# Editing an antibody Fv against a helix-hairpin-helix protein

The target is a helix-hairpin-helix domain-containing protein from Odoribacteraceae.

Target sequence: MLVKINKPLKGYGYFGGETAELPDDVAAKFINSGAAIMIQKTEGGEDDNTLPEDLPMRDLLYENGYESVEQILDAKETLTDVKGIGNASACRIIEFCGNYEG

Starting Fv, numbered sequentially along each chain: VH: EVQLVESGPALVKPTQTLTLTCSFSGFSLSSSNFYVSWIRQPPGKALEWLALINSHSDDNYITYSSSLKTRLTISKDTSKSQVVLTMTNMDPVDTATYYCARLVTNSRRKYRYFDLWGRGTLVTVSS VL: QPVLTQPPSASGTPGQRVTISCSGSSSNIGISVVSWYQQVPGTAPKLLIYGDDRRPSGVPDRFSGSKSATSASLAISGLQSEDEADYYCAAWDTGDDPTLVFGGGTKLTVL

Folding the sequences together gives this model.
Amino acid sequence: MLVKINKPLKGYGYFGGETAELPDDVAAKFINSGAAIMIQKTEGGEDDNTLPEDLPMRDLLYENGYESVEQILDAKETLTDVKGIGNASACRIIEFCGNYEG
Amino acid sequence: EVQLVESGPALVKPTQTLTLTCSFSGFSLSSSNFYVSWIRQPPGKALEWLALINSHSDDNYITYSSSLKTRLTISKDTSKSQVVLTMTNMDPVDTATYYCARLVTNSRRKYRYFDLWGRGTLVTVSS
Amino acid sequence: QPVLTQPPSASGTPGQRVTISCSGSSSNIGISVVSWYQQVPGTAPKLLIYGDDRRPSGVPDRFSGSKSATSASLAISGLQSEDEADYYCAAWDTGDDPTLVFGGGTKLTVL
């Protein structure tokens, strides 16, 4: 179950405001105590990927926790850490993001 | 480019309240993965983390150092691109360089690191 | 006394390999990722290692990080005089009150 963390969770290593995928029974405990909020998916199977459609390696970036152009640019020094993103791909991604106007 | 600049008094008397401002640019209102944090360093001593707050305008996610939480208040004004730290009842042992820093997180990758630091501001607590 | 324990000092000569340890517990290094910071005297800290063993762009590959169980290590190969600095590890501690913690710091001297 995908949840947003309201406050740091003892034993789980998350800050408040982070998104976490937790086992359903664990997530239910934290939701019931107010420590987390369930994140609802977009209805009808709509794509909830917020990245630009033309972004190189868009789906891979989204699966690895990148949800905006600005987040990618702020993490440009660490993009090649994603399995499947090499130096050449990182350069294309950074160039796309640097020219993106929204 | 993202920049962080600390501002506040260089000298504070014991028992007074310290107010520090971190001014920053380049933060996105749509990003929930960034936090602004305060860290201090007494002269010749180790770094000590104080507090963090998320940068997003729609919510507040705050964590304080457990040892100092009764003395600390952190807040933000995203329209001014500012984060403010208030520390009450200052004592000479609180003399330190105070840094603000950007904490980058990615919960799916489980990364957490301070990628951008201000130059720091020295606060001396003396009568 | 620091939650993360580092040796207070380390030294080496140019070209040597030096390691700096960071000892923690199952509530921090054992469950959370470690980052390392270099602080040249008179300057702000600078990110050196993130995600236990990853280098950001611009950090030389002679710097490497590793983690085993509840301990982390920073290794510097081909030691250079410019590596003389203080080094700090950091991790999220999930004990009674979760907090971000730094190690006590290690002063590295290049002889």

All structures and effects on binding described here are computed predictions, not measurements.

## H:Y61F + H:R102K + H:S107A

The heavy-chain candidate H:Y61F + H:R102K + H:S107A ranks higher than the start and becomes the working design. H:Phe61 keeps the tyrosine's contacts with target Lys4, Asn6, Gly16 and Gly17, and H:Lys102 preserves the salt bridge to target Asp74. H:Ala107 stays against target Tyr14 but gives up contact with Glu18 and a hydrogen bond to the Thr19 backbone. These contacts do not explain the gain.

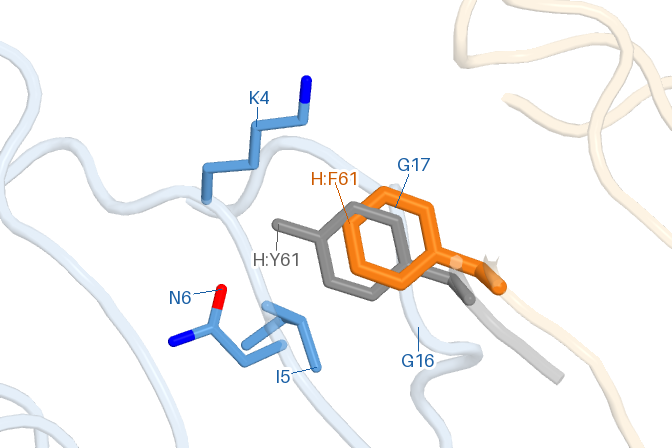
H:Y61F beside target Lys4, Asn6, Gly16 and Gly17, with the old side chain gray, the new one orange and target residues blue. In every panel, a dashed line is a polar contact in that particular model; the text counts only contacts that most of the models share.

## L:L100F

In the light chain, L:L100F ranks far lower and is dropped. The leucine has no stable target contact, whereas the phenylalanine reaches target Phe15. Elsewhere, polar links to target Tyr66, Thr78 and Asp81 disappear, suggesting that the larger ring is hard to accommodate.

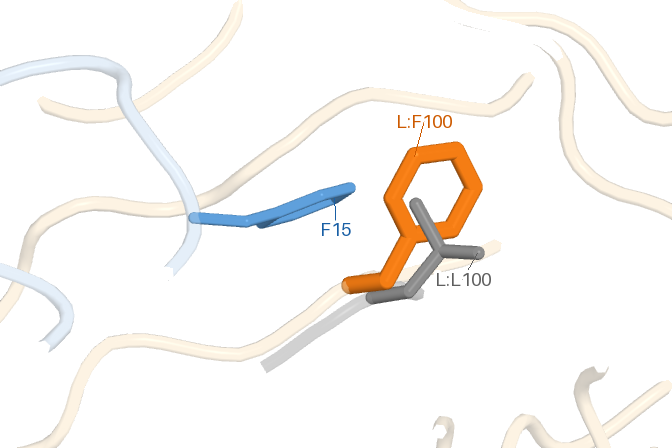
L:L100F with target Phe15.

## H:T105S

H:T105S leaves the ranking about unchanged and is not kept. Serine retains the hydrogen bond to target Glu18 but loses threonine's packing against Phe15 and Glu18. The methyl group therefore seems to add little.

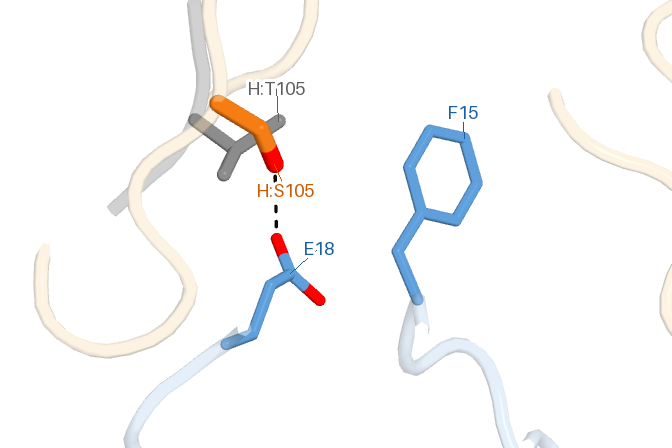
H:T105S with target Phe15 and Glu18.

## H:F61Y

The reversion H:F61Y is predicted to weaken binding, so phenylalanine stays. Either ring lies against target Lys4, Asn6, Gly16 and Gly17, though H:Arg109 now loses its packing with target Asp81. The restored hydroxyl gains no hydrogen bond to the target, so it may shed water without compensation.

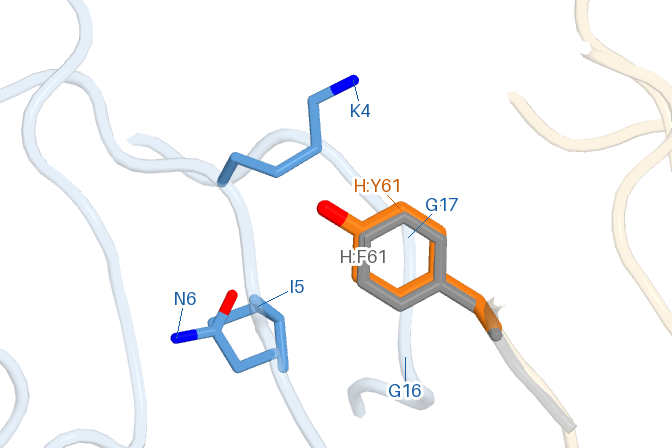
H:F61Y with target Lys4, Asn6, Gly16 and Gly17.

## H:D115Y

H:D115Y is predicted to strengthen binding and joins the working design. The aspartate in CDR-H3 sits near target Glu77, another negative charge, while the neutral tyrosine rests against that glutamate. Trading repulsion for packing is the likely benefit. Elsewhere, H:Val104 gains contact with target Ala75, and H:Phe61 exchanges target Lys4, Asn6 and Gly17 for Pro8 and Phe15.

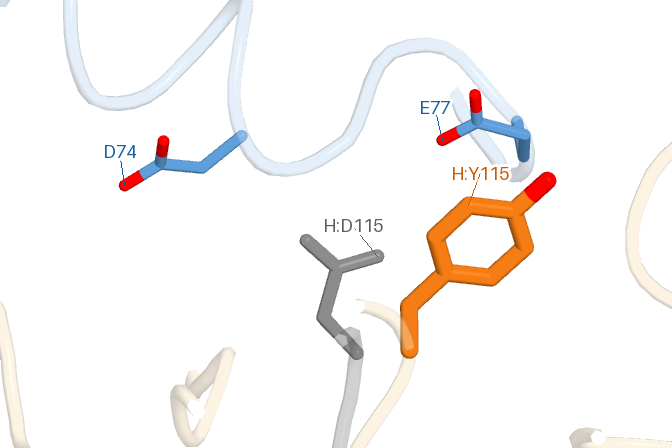
H:D115Y with target Asp74 and Glu77.

## H:R108F + L:Y50D + L:R54Y

The combination H:R108F + L:Y50D + L:R54Y ranks far lower and is discarded. In the working design, H:Arg108 pairs with target Glu21, while L:Arg54 and L:Tyr50 engage target Asp81. The candidate cannot be placed reliably on the target, so its contacts are unknown. Removing positive charges and adding a negative one plausibly suits this acidic surface poorly.

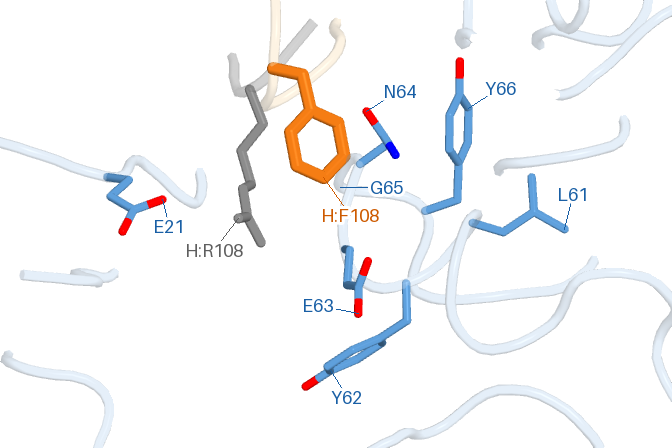
H:R108F, with the candidate laid onto the earlier design's pose, near target Glu21 and Leu61 through Tyr66.

## H:A107S + H:Y111L + L:T94L

With H:A107S + H:Y111L + L:T94L, the candidate ranks lower, and the working design stands. H:Ser107 recovers its hydrogen bond to the target Thr19 backbone, but H:Leu111 has no hydroxyl to bond with target Tyr66. L:Leu94 keeps the backbone hydrogen bond to target Gly11 while losing packing there. H:Arg108 also loses its salt bridge to target Glu21, leaving several possible causes.

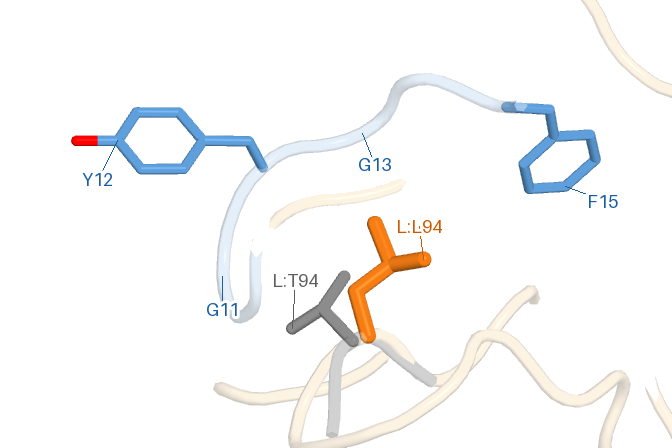
L:T94L with target Gly11, Tyr12, Gly13 and Phe15.

## L:T94N

L:T94N ranks about the same and is set aside. Threonine's contacts with target Gly11 and Gly13 give way to hydrogen bonds from asparagine to the backbone of Leu9 and Tyr12. Nearby, L:Asp96 loses its salt bridge to target Lys10, so gains and losses may cancel.

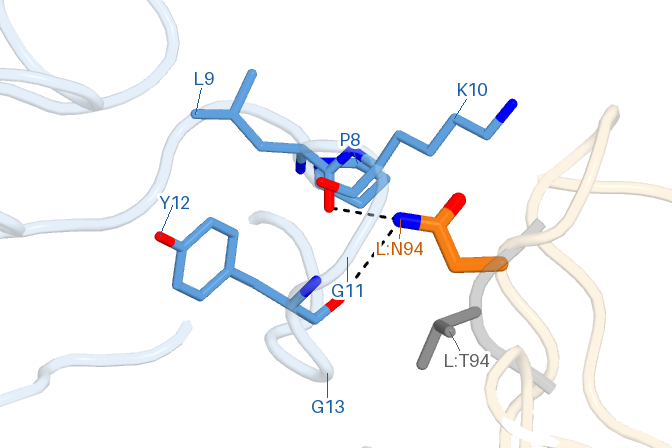
L:T94N with the target loop from Pro8 to Gly13.

## H:F34I + H:T105S + L:G95D

Predicted binding hardly changes with H:F34I + H:T105S + L:G95D, which is not adopted. Like the residues they replace, H:Ile34 only grazes target Asp74 and L:Asp95 only grazes target Lys10. H:Ser105 again holds the hydrogen bond to target Glu18. The added aspartate forms no salt bridge, and the one between L:Asp96 and target Lys10 is lost.

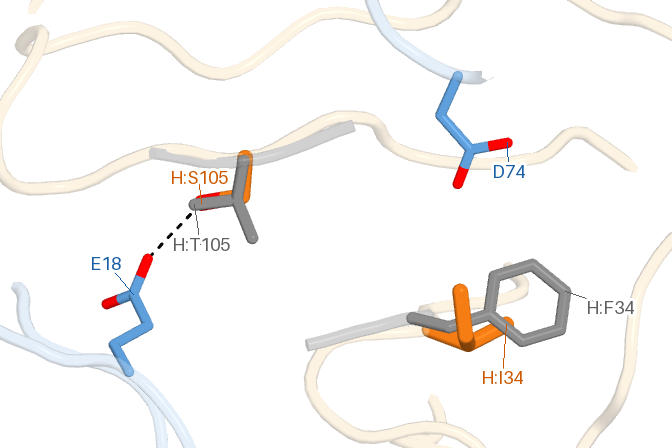
H:T105S and H:F34I with target Glu18 and Asp74.

## H:F34L + H:R109V + L:P56I

H:F34L + H:R109V + L:P56I ranks about level with the working design, which is retained. H:Val109 touches target Asp81 and Val82 but cannot reproduce arginine's salt bridge or hydrogen bonds. Meanwhile, marginal contacts become firmer: H:Leu34 settles against target Glu70, Gln71 and Asp74, and L:Ile56 against target Glu77. The new packing may offset the lost polar contacts.

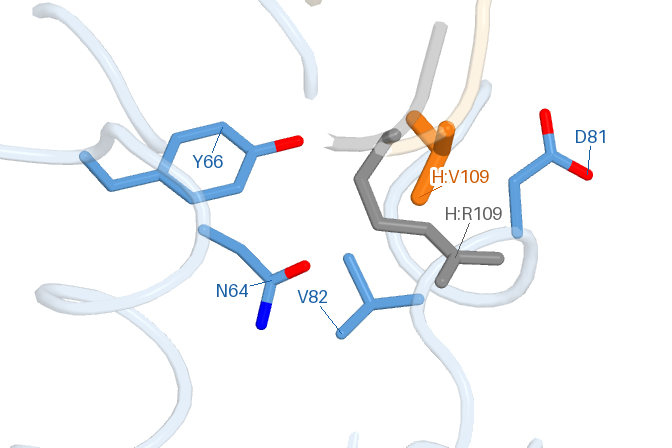
H:R109V with target Asn64, Tyr66, Asp81 and Val82.

## L:R54K

L:R54K is predicted to weaken binding, so arginine remains. Lysine still touches target Asp81 but no longer forms the salt bridge, and H:Arg108 loses its own with target Glu21. Positive charge alone appears insufficient here, perhaps because arginine's longer reach and broad guanidinium group fit the carboxylate better.

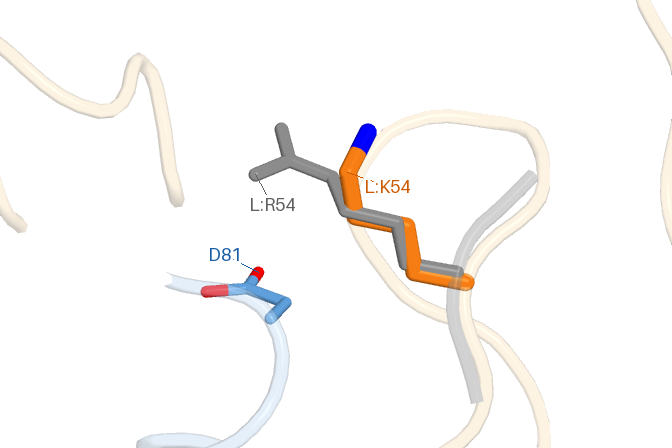
L:R54K with target Asp81.

## H:F34I + H:D59F + L:W92T

The combination H:F34I + H:D59F + L:W92T ranks higher and becomes the working design. H:Asp59 and L:Trp92 contact the target in the starting model but no longer do so consistently by this stage. H:Phe59 now covers target Gly16 and Gly17, whose lack of side chains can let a ring approach the backbone. L:Thr92 only brushes target Gly13 and Phe15, and H:Ile34 stays marginal at target Asp74. The new ring is a plausible contributor, but its effect is not isolated.

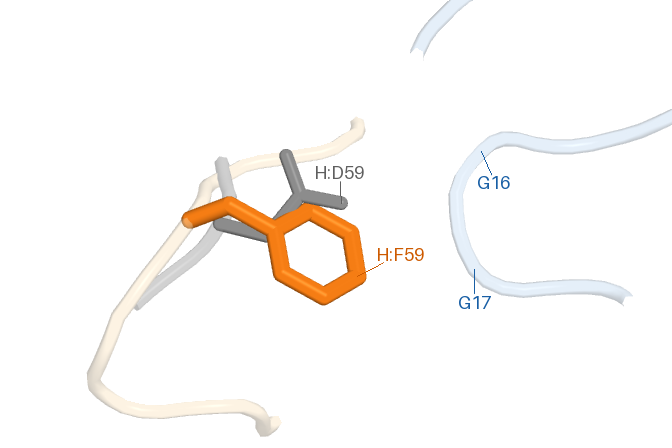
H:D59F with target Gly16 and Gly17.

## H:S31N + H:S32N + L:Y50F

H:S31N + H:S32N + L:Y50F is predicted to weaken binding greatly and is rejected. Neither asparagine holds a target contact, whereas H:Ser32 lies against target Glu70. L:Phe50 leaves target Thr78 and Asp81 and merely skims Asn64. The binder shifts, breaking the salt bridge from H:Lys102 to target Asp74. Even conservative edits can together move a modelled interface.

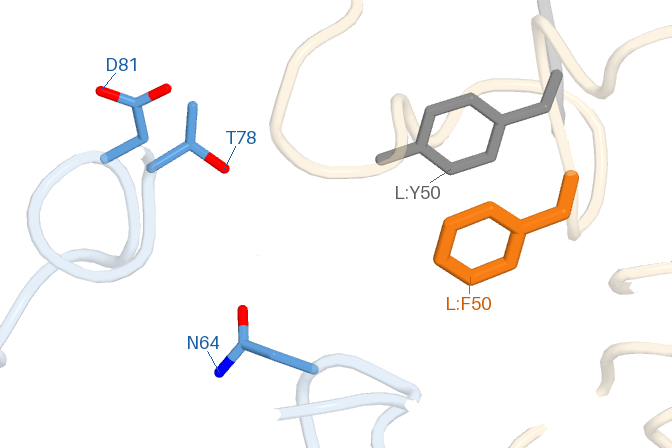
L:Y50F with target Asn64, Thr78 and Asp81.

## H:F59Y + L:R54L + L:L100F

The candidate H:F59Y + L:R54L + L:L100F ranks lower and is not kept. H:Tyr59 preserves the ring's packing and adds a hydrogen bond to the target Gly17 backbone. However, L:Leu54 cannot form a salt bridge with target Asp81, and L:Phe100 loses the contact with target Phe15 that leucine makes in the current working design. These losses probably outweigh the new bond.

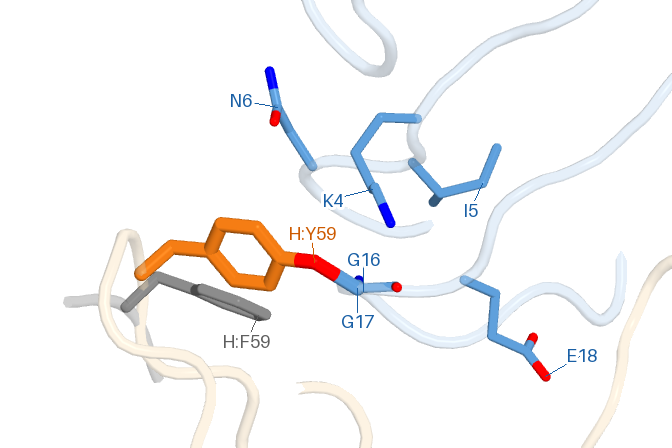
H:F59Y with target Lys4 through Asn6 and Gly16 through Glu18.

## H:S31K + H:F59K + L:S57D

With H:S31K + H:F59K + L:S57D, the candidate ranks far lower and is dropped. The binder shifts, with H:Lys59 losing the ring's contact with target Gly16 and Gly17 and H:Lys31 scarcely reaching target Thr50 and Glu67. L:Asp57 loses serine's hydrogen bonds to the target Glu77 backbone. Repulsion from that glutamate may contribute, although the edits cannot be separated.

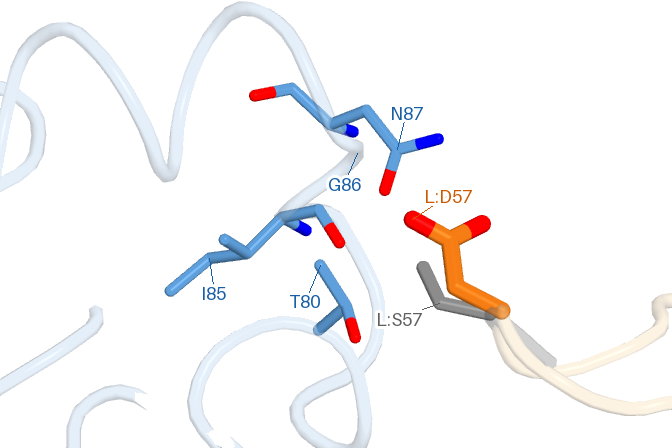
L:S57D, with the old binder laid onto the new pose, near target Thr80, Ile85, Gly86 and Asn87.

## H:R108H + H:R112K + L:R54W

H:R108H + H:R112K + L:R54W is predicted to weaken binding sharply, so the working design stands. H:Lys112 reproduces arginine's contacts with target Gly13, Phe15 and Glu18. H:His108 and L:Trp54 touch target Glu21 and Asp81, respectively, but without the former salt bridges. Losing those charge pairs is a likely cause.

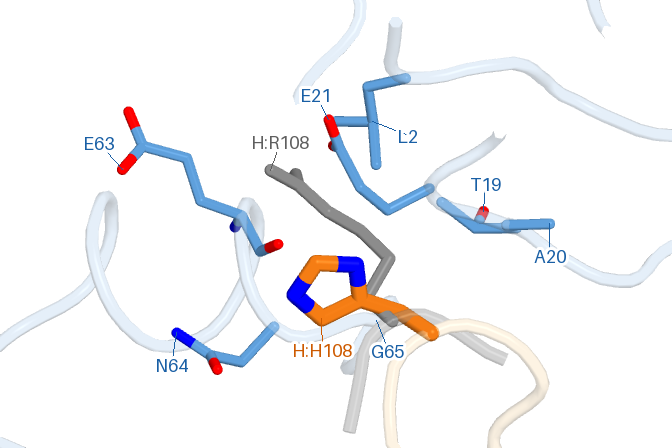
H:R108H with target Leu2, Thr19 through Glu21 and Glu63 through Gly65.

## H:Y35H + H:Y113W + H:Y115V

H:Y35H + H:Y113W + H:Y115V ranks far lower and is discarded. The binder docks differently, and H:His35 loses tyrosine's hold on target Phe15 and the Gly16 backbone. Position H:113 moves from target Thr78 to Glu63, and H:115 from target Glu77 to Asn64. One or more of these tyrosines probably helps set the orientation.

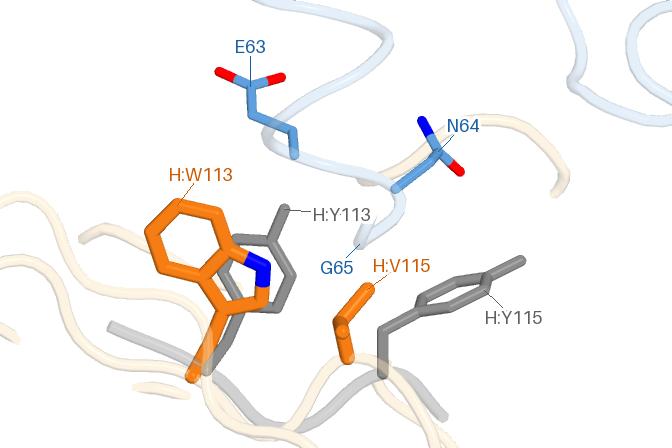
H:Y113W and H:Y115V, with the old binder laid onto the new pose, near target Glu63, Asn64 and Gly65.

## The resulting design

The best design carries H:F34I + H:D59F + H:Y61F + H:R102K + H:S107A + H:D115Y + L:W92T. It ranks far higher than the start, and its interface is predicted with confidence.

Final sequence: VH: EVQLVESGPALVKPTQTLTLTCSFSGFSLSSSNIYVSWIRQPPGKALEWLALINSHSDFNFITYSSSLKTRLTISKDTSKSQVVLTMTNMDPVDTATYYCAKLVTNARRKYRYFYLWGRGTLVTVSS VL: QPVLTQPPSASGTPGQRVTISCSGSSSNIGISVVSWYQQVPGTAPKLLIYGDDRRPSGVPDRFSGSKSATSASLAISGLQSEDEADYYCAATDTGDDPTLVFGGGTKLTVL

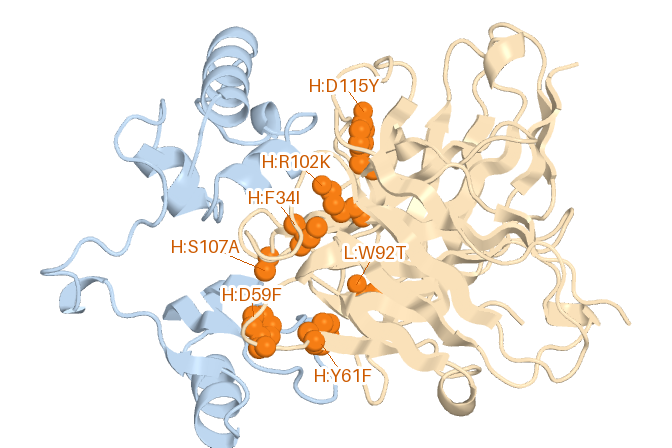
The whole final complex, with the target pale blue, the binder pale orange and side chains that differ from the start as orange spheres.

## What this target wants from a binder

Around the target loop from Phe15 to Gly17, the predictions favor aromatic and nonpolar side chains. H:Tyr35, H:Leu52, H:Phe61, H:Leu103, L:Pro98 and L:Leu100 gather around target Phe15, while H:Phe59 covers the glycines. Single edits support phenylalanine over tyrosine at H:61 and leucine over phenylalanine at L:100.

Opposite most of the target's interface acids, they favor positive partners: H:Arg112 for Glu18, H:Arg108 for Glu21, H:Lys102 for Asp74 and L:Arg54 for Asp81. The case for L:Arg54 is clearest, since even lysine ranks lower, whereas H:Arg109 can be replaced in a candidate that gains packing elsewhere. At target Glu77 the favored partners are neutral, with H:Tyr115 lying against it and L:Ser57 bonding to its backbone. Either serine or threonine serves at H:105.

The predictions disfavor an acid beside target Glu77 and the loss of the salt bridges from H:Arg108 and L:Arg54. Combined edits also argue against replacing H:Tyr35, H:Tyr113 or L:Tyr50, although their individual contributions remain unresolved.